Scientist: This site mixes exposed hydrophobic side chains with a cluster of positive charges, so a binder faces both greasy and charged surface. The target is the phosphate-specific transport system accessory protein PhoU, from Candidatus Cloacimonadota.

Target sequence: MLETRIQELKQMLISEAGLVEKMVSLSVDGLYKNIPSLLENVLALEDQVNQTELEIDDKCITTIALYQPEARDLRLILMIYRINNDLERLADQAVNISESTAHLMDNPVVYELPELEQMKSNTLTMLKNSLDALVKEDVALSHQVCSEDNTVDSLNRQIYHHLVELIQANPILTSQYLHLLRIAKNLERIADLSTNIAENTIYLAIGKVVRHRSEDIPPISS

Starting minibinder: MTKAELFADSTERIAYYLGLLADVYRAAEEGGDLTKEEIDAMWDRVVGGFIDMAERHEAALRS

A model of the two together, with the target as the first chain:
């Protein structure tokens, strides 16, 4: 049945989101502590994400082919399809971060980058909130996530200039500073993808409200 | 040129091109000529190349 298929797709997407959040958290933890086999563990989680991504992709296509869903349900399936792609891209960023943190565990550098600490905190919060808002269909939380993106962009620019200065001052540490630069860029991409997910949640929730108004009864104020 | 002089020259060039990359990225985003995905792909290739270059030169300096 179409409704059952859509519920299965939602549950698979939620499961994938949990794996991705774990990947991102683990990859960043490597900046602050020695985590044995960090990259191996992140890659194992990525294998699970990639398999789930392919299953969701196939199920979206076959559900459209088998049930020929009408506009509302088609929009929902296409939304799941788009978020599935964003989750796989989030997993890619976590792998990239873990590669750089693994390098920095083997080649440590002492640095003072409070902007990176703030960026990490903001990005992880945006990711968590975007995924929570998706699960709960929470429009207000989704708007909050979207409003936070400019702060992460500003922190990324500050880190970029700071790292260029550090390279000029300590050229022998250039590769370590470039890995920190790569981590910051990947955090910015995670924040961007988090806003994409939040925007999709808003779009989905607005479509539900408009449909109810036009079909039966004016929206109930609350 | 000595190994130390080649290393200093290459790191100076890396810092210079990182500055240009930031300007190009900003201009492309503002102009709308490239998608964010295209800009990110360019960024990954350039910075990945800089990492590879820096690691080779650092290793050569130590040898």
């Amino acid at each position: 049945m179409l409704e059952t298929r859509i519920q299965e797709l939602k549950q698979m997407l939620i499961s994938e989101a949990g794996l991705v959040e774990k990947m991102v958290s683990l990859s960043v933890d490597g900046l602050y502590k020695n985590i044995p086999s960090l990259l191996e563990n992140v890659l194992a989680l990525e294998d699970q994400v990639n398999q789930t991504e392919l299953e969701i992709d196939d199920k979206c296509i076959t559900t459209i082919a088998l049930y020929q869903p009408e506009a509302r349900d088609l929009r929902l399936i296409l939304m799941i399809y788009r978020i599935n792609n964003d989750l796989e891209r989030l997993a890619d960023q976590a792998v990239n971060i873990s590669e750089s943190t693994a390098h920095l565990m083997d080649n440590p550098v002492v640095y003072e980058l409070p902007e990176l600490e703030q960026m990490k905190s903001n990005t992880l919060t945006m990711l968590k909130n975007s995924l929570d808002a998706l699960v709960k269909e929470d429009v207000a939380l989704s708007h909050q996530v979207c409003s936070e993106d400019n702060t992460v962009d500003s922190l990324n620019r500050q880190i970029y200039h700071h790292l260029v200065e550090l390279i000029q001052a300590n050229p022998i540490l250039t590769s370590q500073y470039l890995h920190l630069l790569r981590i910051a860029k990947n955090l910015e991409r995670i924040a961007d993808l988090s806003t994409n997910i939040a925007e999709n949640t808003i779009y989905l929730a607005i479509g539900k409200v408009v449909r109810h108004r036009s079909e039966d009864i004016p929206p109930i104020s609350s | 040129m000595t190994k130390a002089e080649l290393f200093a020259d290459s790191t100076e060039r890396i810092a210079y091109y990182l500055g240009l990359l930031a300007d190009v990225y900003r201009a492309a985003e503002e102009g709308g000529d490239l998608t964010k995905e295209e800009i990110d792909a360019m960024w990954d290739r350039v910075v990945g190349g800089f990492i590879d270059m820096a690691e080779r030169h650092e290793a050569a300096l130590r040898s």

How do they meet?

Colleague: The structures and binding outcomes here are all predictions, with no measurements behind them. The binder has 63 residues, so every higher number belongs to the target. Binder helix 1 lies against the target from Y160 to L181. Helix 2 runs from the charged patch around K185 and R189, past L178, to the loop holding I172.

Scientist: Is E58D expected to increase the binder's affinity?

Colleague: No real change is expected. E58, in helix 2, rests against I172 and hydrogen-bonds to S175 and the backbone of T174 and S175. The shorter aspartate keeps only a bond to S175, apparently at little cost. The starting design remains the parent, the best design so far.

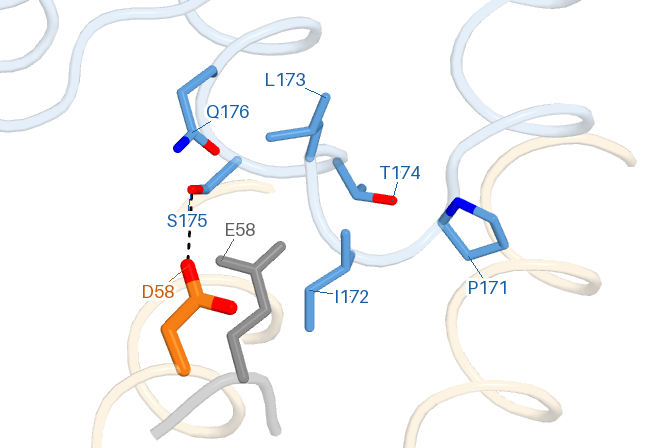
E58D near target I172, T174 and S175, with the old side chain gray, the new one orange and target residues blue. The close-ups each come from a single predicted structure, whose polar contacts are dashed; only those that persist from model to model count as bonds in the text.

Scientist: Does D40W make the binder stick better?

Colleague: No, predicted binding stays roughly where it was. Tryptophan trades this helix 2 position's salt bridges to K185 and R189 for packing against both and Q93. Binder E37 picks up R189 while D44 switches from R189 to R182, which may compensate.

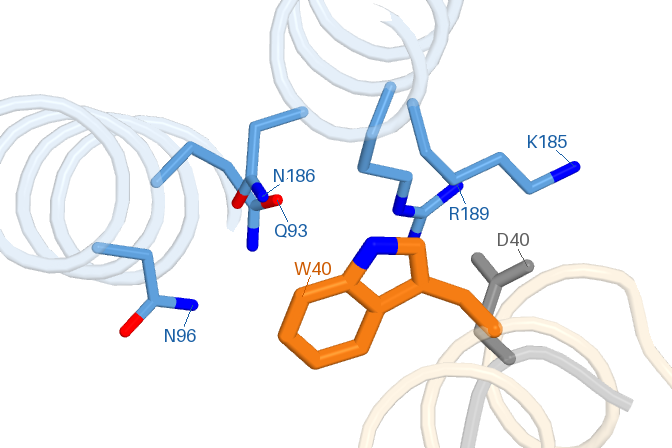
D40W with target Q93, K185 and R189.

Scientist: How would you classify the effect of A15M on binding?

Colleague: Greatly increased, by prediction, and this variant becomes the parent. Yet methionine only grazes Q168, which alanine packed against. Elsewhere on helix 1, L18 gains I167, and L21 and Y25 settle onto Y160, while F7, T11 and I14 lose contacts. The gain may reflect that shifted seating more than methionine's own contact.

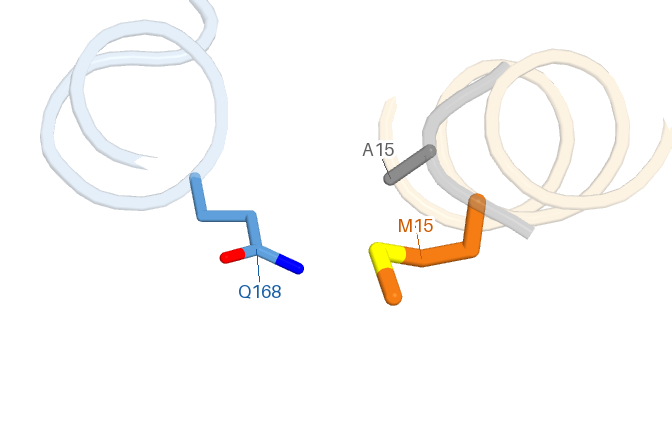
A15M beside target Q168, with the old binder laid onto the new pose.

Scientist: Is the K36R variant predicted to be the better binder?

Colleague: No, it is predicted to be far worse. At this helix 2 position, both residues form a salt bridge with E188 but sit near the positive K185. Arginine loses the packing on D192, and helix 1 contacts rearrange, with L18 leaving V164 and I167 and L21 leaving Y160. A bulkier cation may fit poorly here.

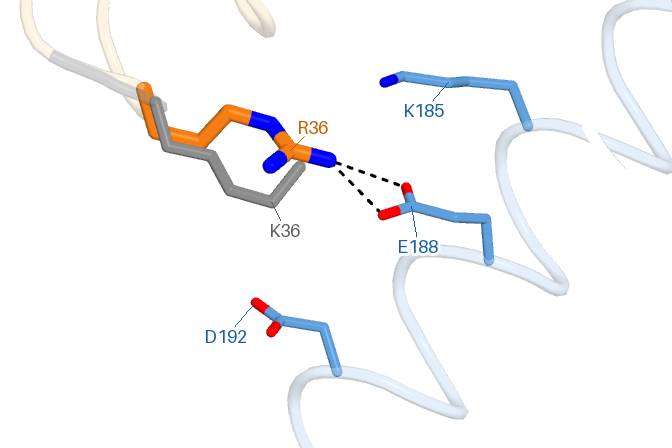
K36R with target K185, E188 and D192.

Scientist: Is the K36P variant worse at binding than the parent?

Colleague: No, it is modelled as better, and becomes the parent. Proline gives up lysine's contacts with E188 and D192 and makes no lasting ones itself. Removing a positive charge beside K185 plausibly outweighs the lost salt bridge, though a backbone effect is also possible.

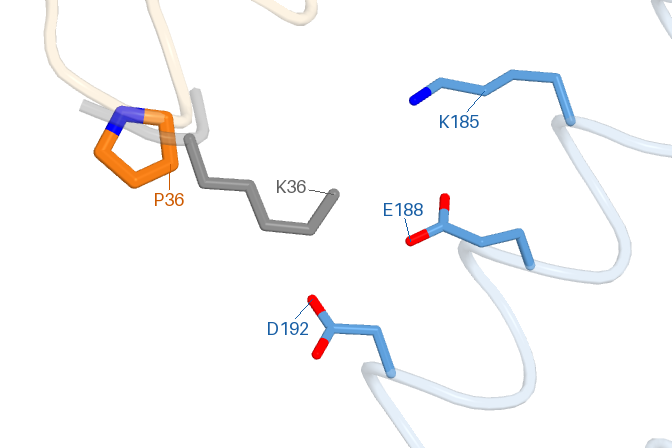
K36P with target K185, E188 and D192.

Scientist: Briefly, S63Q and binding?

Colleague: No effect is predicted. This is the binder's last residue, and neither serine nor glutamine holds any contact with the target.

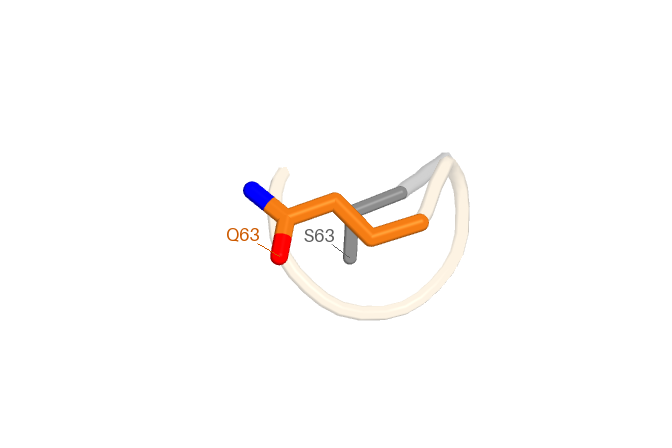
S63Q, with no target residue close enough to draw.

Scientist: Is S10Y+H57Y expected to increase affinity?

Colleague: Yes, an increase is expected, and both mutations join the parent. Neither original residue engages the target. Y10, in helix 1, now brushes P171, T174 and S175, and binder F7 gains packing on P171. Y57, in helix 2, makes no steady contact. Better coverage around the target loop may help, but neither mutation can be credited alone.

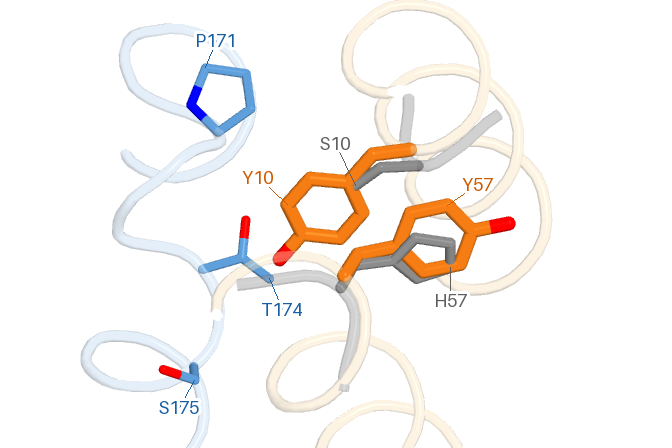
S10Y+H57Y with target P171, T174 and S175.

Scientist: Does V47I+F50L make the binder hold on better?

Colleague: No, it makes predicted binding worse. Both sit in helix 2. I47 adds a glancing contact with L178 to valine's with L181. F50 spans T174 and L178, whereas leucine reaches only L178, and binder L18 also loses Q168. Losing the ring's reach is a plausible cause, although the paired mutations leave that open.

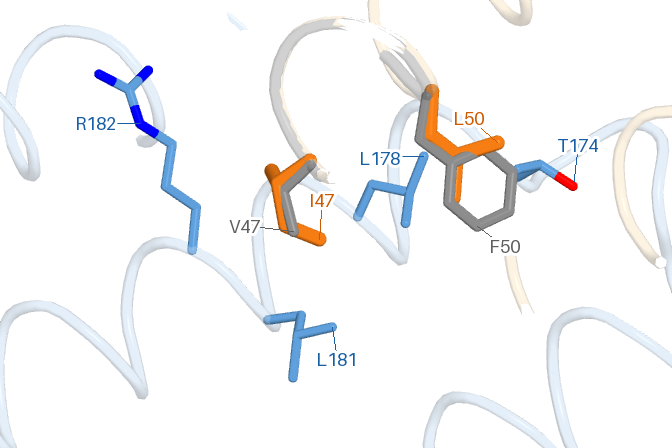
V47I+F50L with target T174, L178, L181 and R182.

Scientist: Is binding increased, decreased or unchanged with F50E?

Colleague: Decreased, in the prediction. Glutamate likewise keeps L178 and loses T174, and L18 again leaves Q168. With this single mutation repeating the pattern, a broad aromatic side chain seems well suited to covering both target residues.

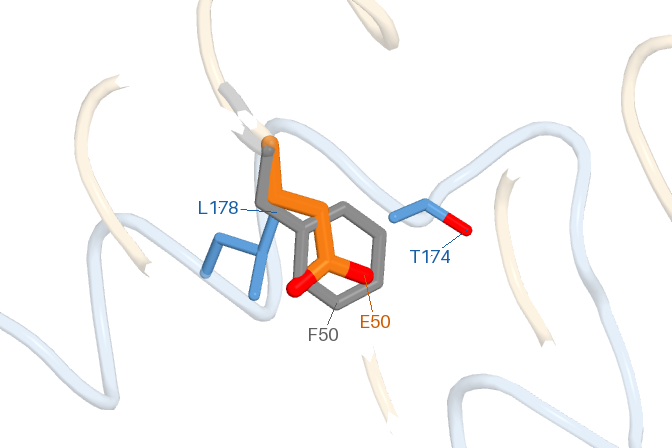
F50E with target T174 and L178.

Scientist: Is the E55Q variant predicted to be the better binder?

Colleague: No, it is predicted to be comparable. E55, in helix 2, skims H103, S175 and H179, while glutamine hydrogen-bonds to both histidines. Such bonds may gain little because they replace bonds to water.

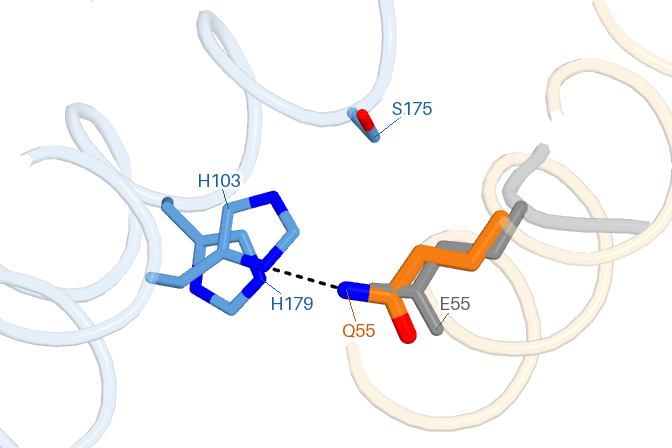
E55Q with target H103, S175 and H179.

Scientist: Does L18P+I51V bind less well than the parent?

Colleague: Yes, its computed binding is far worse. L18 packs against V164, I167 and Q168, but proline only grazes Y160 and V164. In helix 2, valine keeps I51's contact with L178 and loses H179. New hydrogen bonds from binder Y10 and A22 do not rescue the variant. Proline could distort the middle of helix 1, but its share of the loss is not isolated.

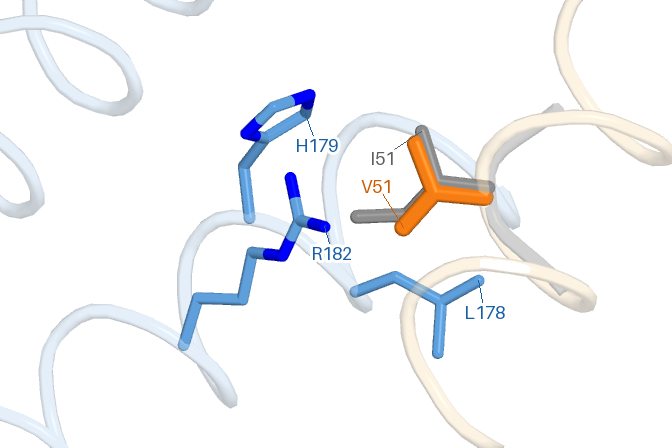
I51V with target L178, H179 and R182.

Scientist: In brief, what does L18V do to binding?

Colleague: Essentially nothing, as modelled. Valine replaces leucine's packing with light contact at V164 and Q168, so the full reach of leucine appears dispensable. The parent keeps L18.

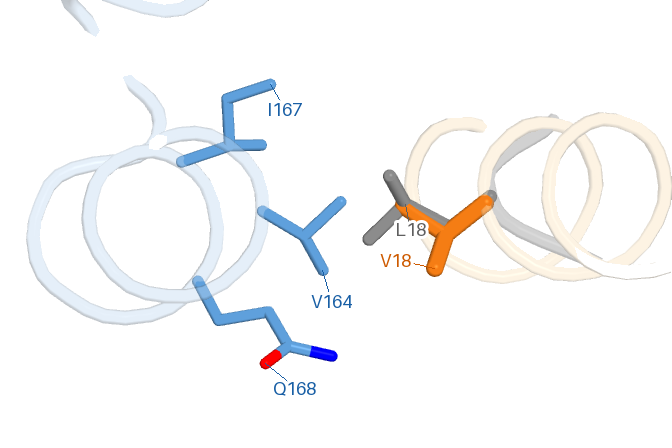
L18V with target V164, I167 and Q168.

Scientist: Should we expect R62N to raise affinity?

Colleague: No, little change is expected. R62, at the end of helix 2, only skirts I172 and Q176, and asparagine loses even that, suggesting those contacts contribute little.

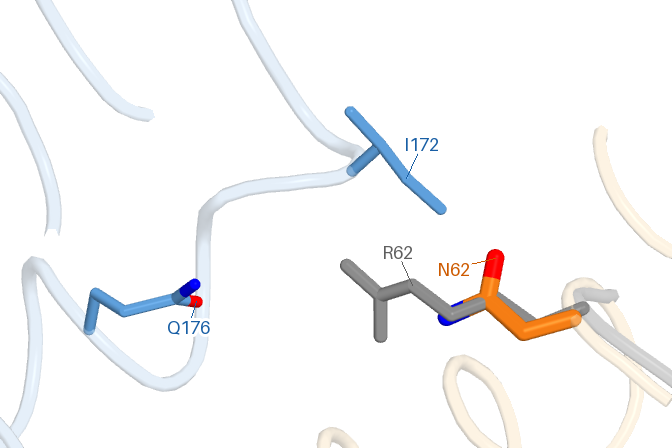
R62N with target I172 and Q176.

Scientist: Does M15A make the binder stick better?

Colleague: No, predicted binding stays about level. Alanine drops methionine's faint contact with Q168, and binder T11 regains P171. Methionine thus seems unnecessary in this parent despite the large earlier gain, and the contacts do not explain why. M15 stays.

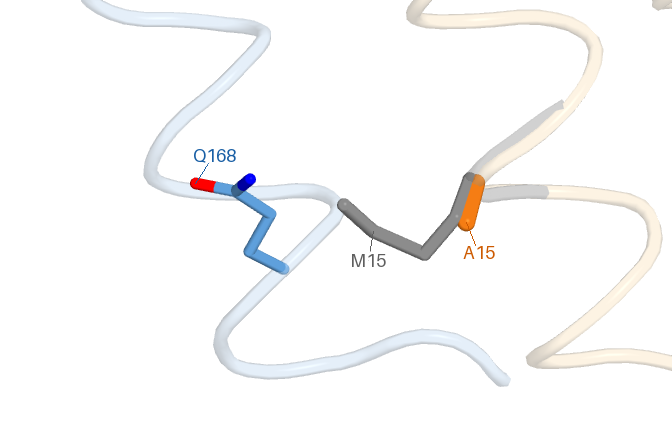
M15A beside target Q168.

Scientist: How would you classify D40E?

Colleague: Binding is predicted to be unchanged. Glutamate preserves the salt bridges with K185 and R189 and adds packing and a backbone hydrogen bond with R189. It also approaches the negative E188, which may cancel any benefit.

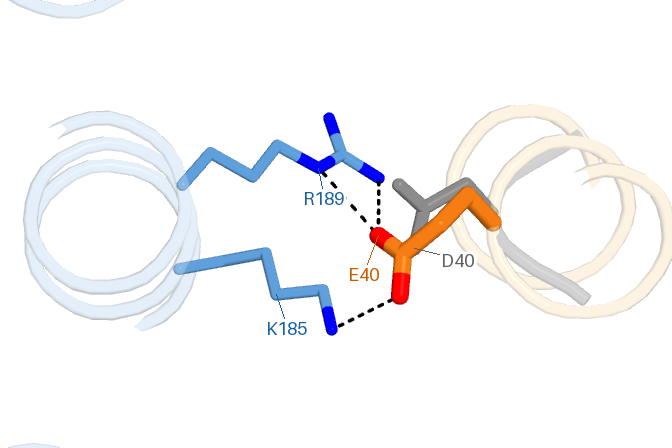
D40E with target K185 and R189.

Scientist: Is the E58M variant predicted to bind better?

Colleague: No, it is predicted to be comparable. Methionine stays against I172 but loses the hydrogen bonds to T174 and S175, and binder L61 leaves I172. New bonds from Y10 to the P171 backbone and from E55 to S175 may make up the difference.

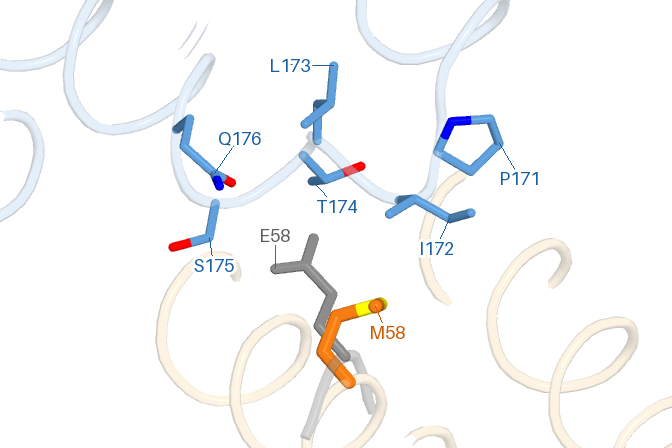
E58M with target P171, I172, T174 and S175.

Scientist: Is the Y25F variant a weaker binder than the parent?

Colleague: No, it is modelled as equivalent. Either ring lies against Y160 from helix 1, so the hydroxyl appears to add little.

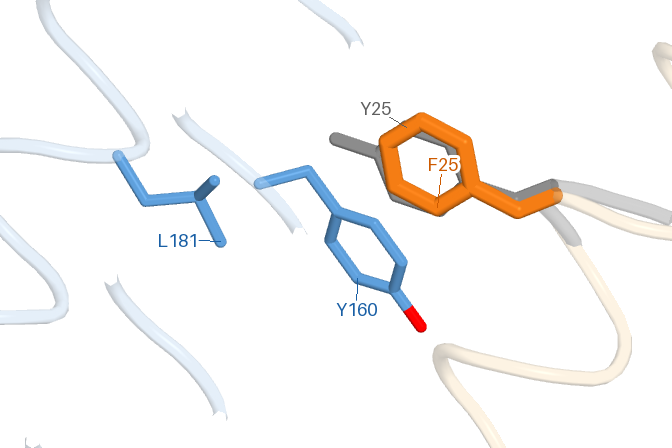
Y25F with target Y160 and L181.

Scientist: Which design is best overall?

Colleague: The one carrying S10Y+A15M+K36P+H57Y, which has a confidently modelled interface and is predicted to bind far better than the start.

Final sequence: MTKAELFADYTERIMYYLGLLADVYRAAEEGGDLTPEEIDAMWDRVVGGFIDMAERYEAALRS

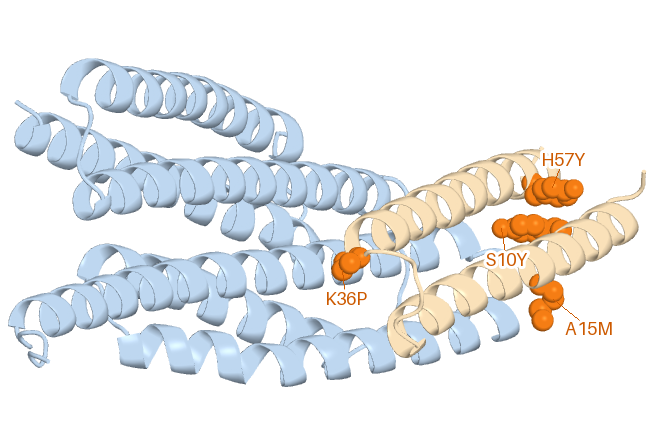
The final complex, with the target pale blue, the binder pale orange and side chains that differ from the start as orange spheres.

Scientist: What does this target want from a binder?

Colleague: The predictions favor broad hydrophobic coverage with acidic residues beside the basic patch. On helix 1, F7 and I14 cover P171, L18 meets V164, I167 and Q168, and L21 and a ring at 25 cover Y160. On helix 2, W43 lies across L181, R182 and K185, F50 and I51 cover L178, A54 sits against T174 and S175, and E58 and L61 meet I172. D40 pairs with K185 and R189, and D44 with R189. Several of these, including W43, are never mutated, so their importance is inferred from structure alone.

The predictions also favor an aromatic residue at 50, uncharged proline at 36, and tyrosines at 10 and 57 taken together. Methionine at 15 helps in the starting design, though alanine serves equally well later. Position 18 accepts valine, and 25, 40, 55, 58, 62 and 63 tolerate the replacements tried. They argue against a positive side chain at 36 beside target K185, especially arginine, against glutamate at 50, and against the combinations V47I+F50L and L18P+I51V.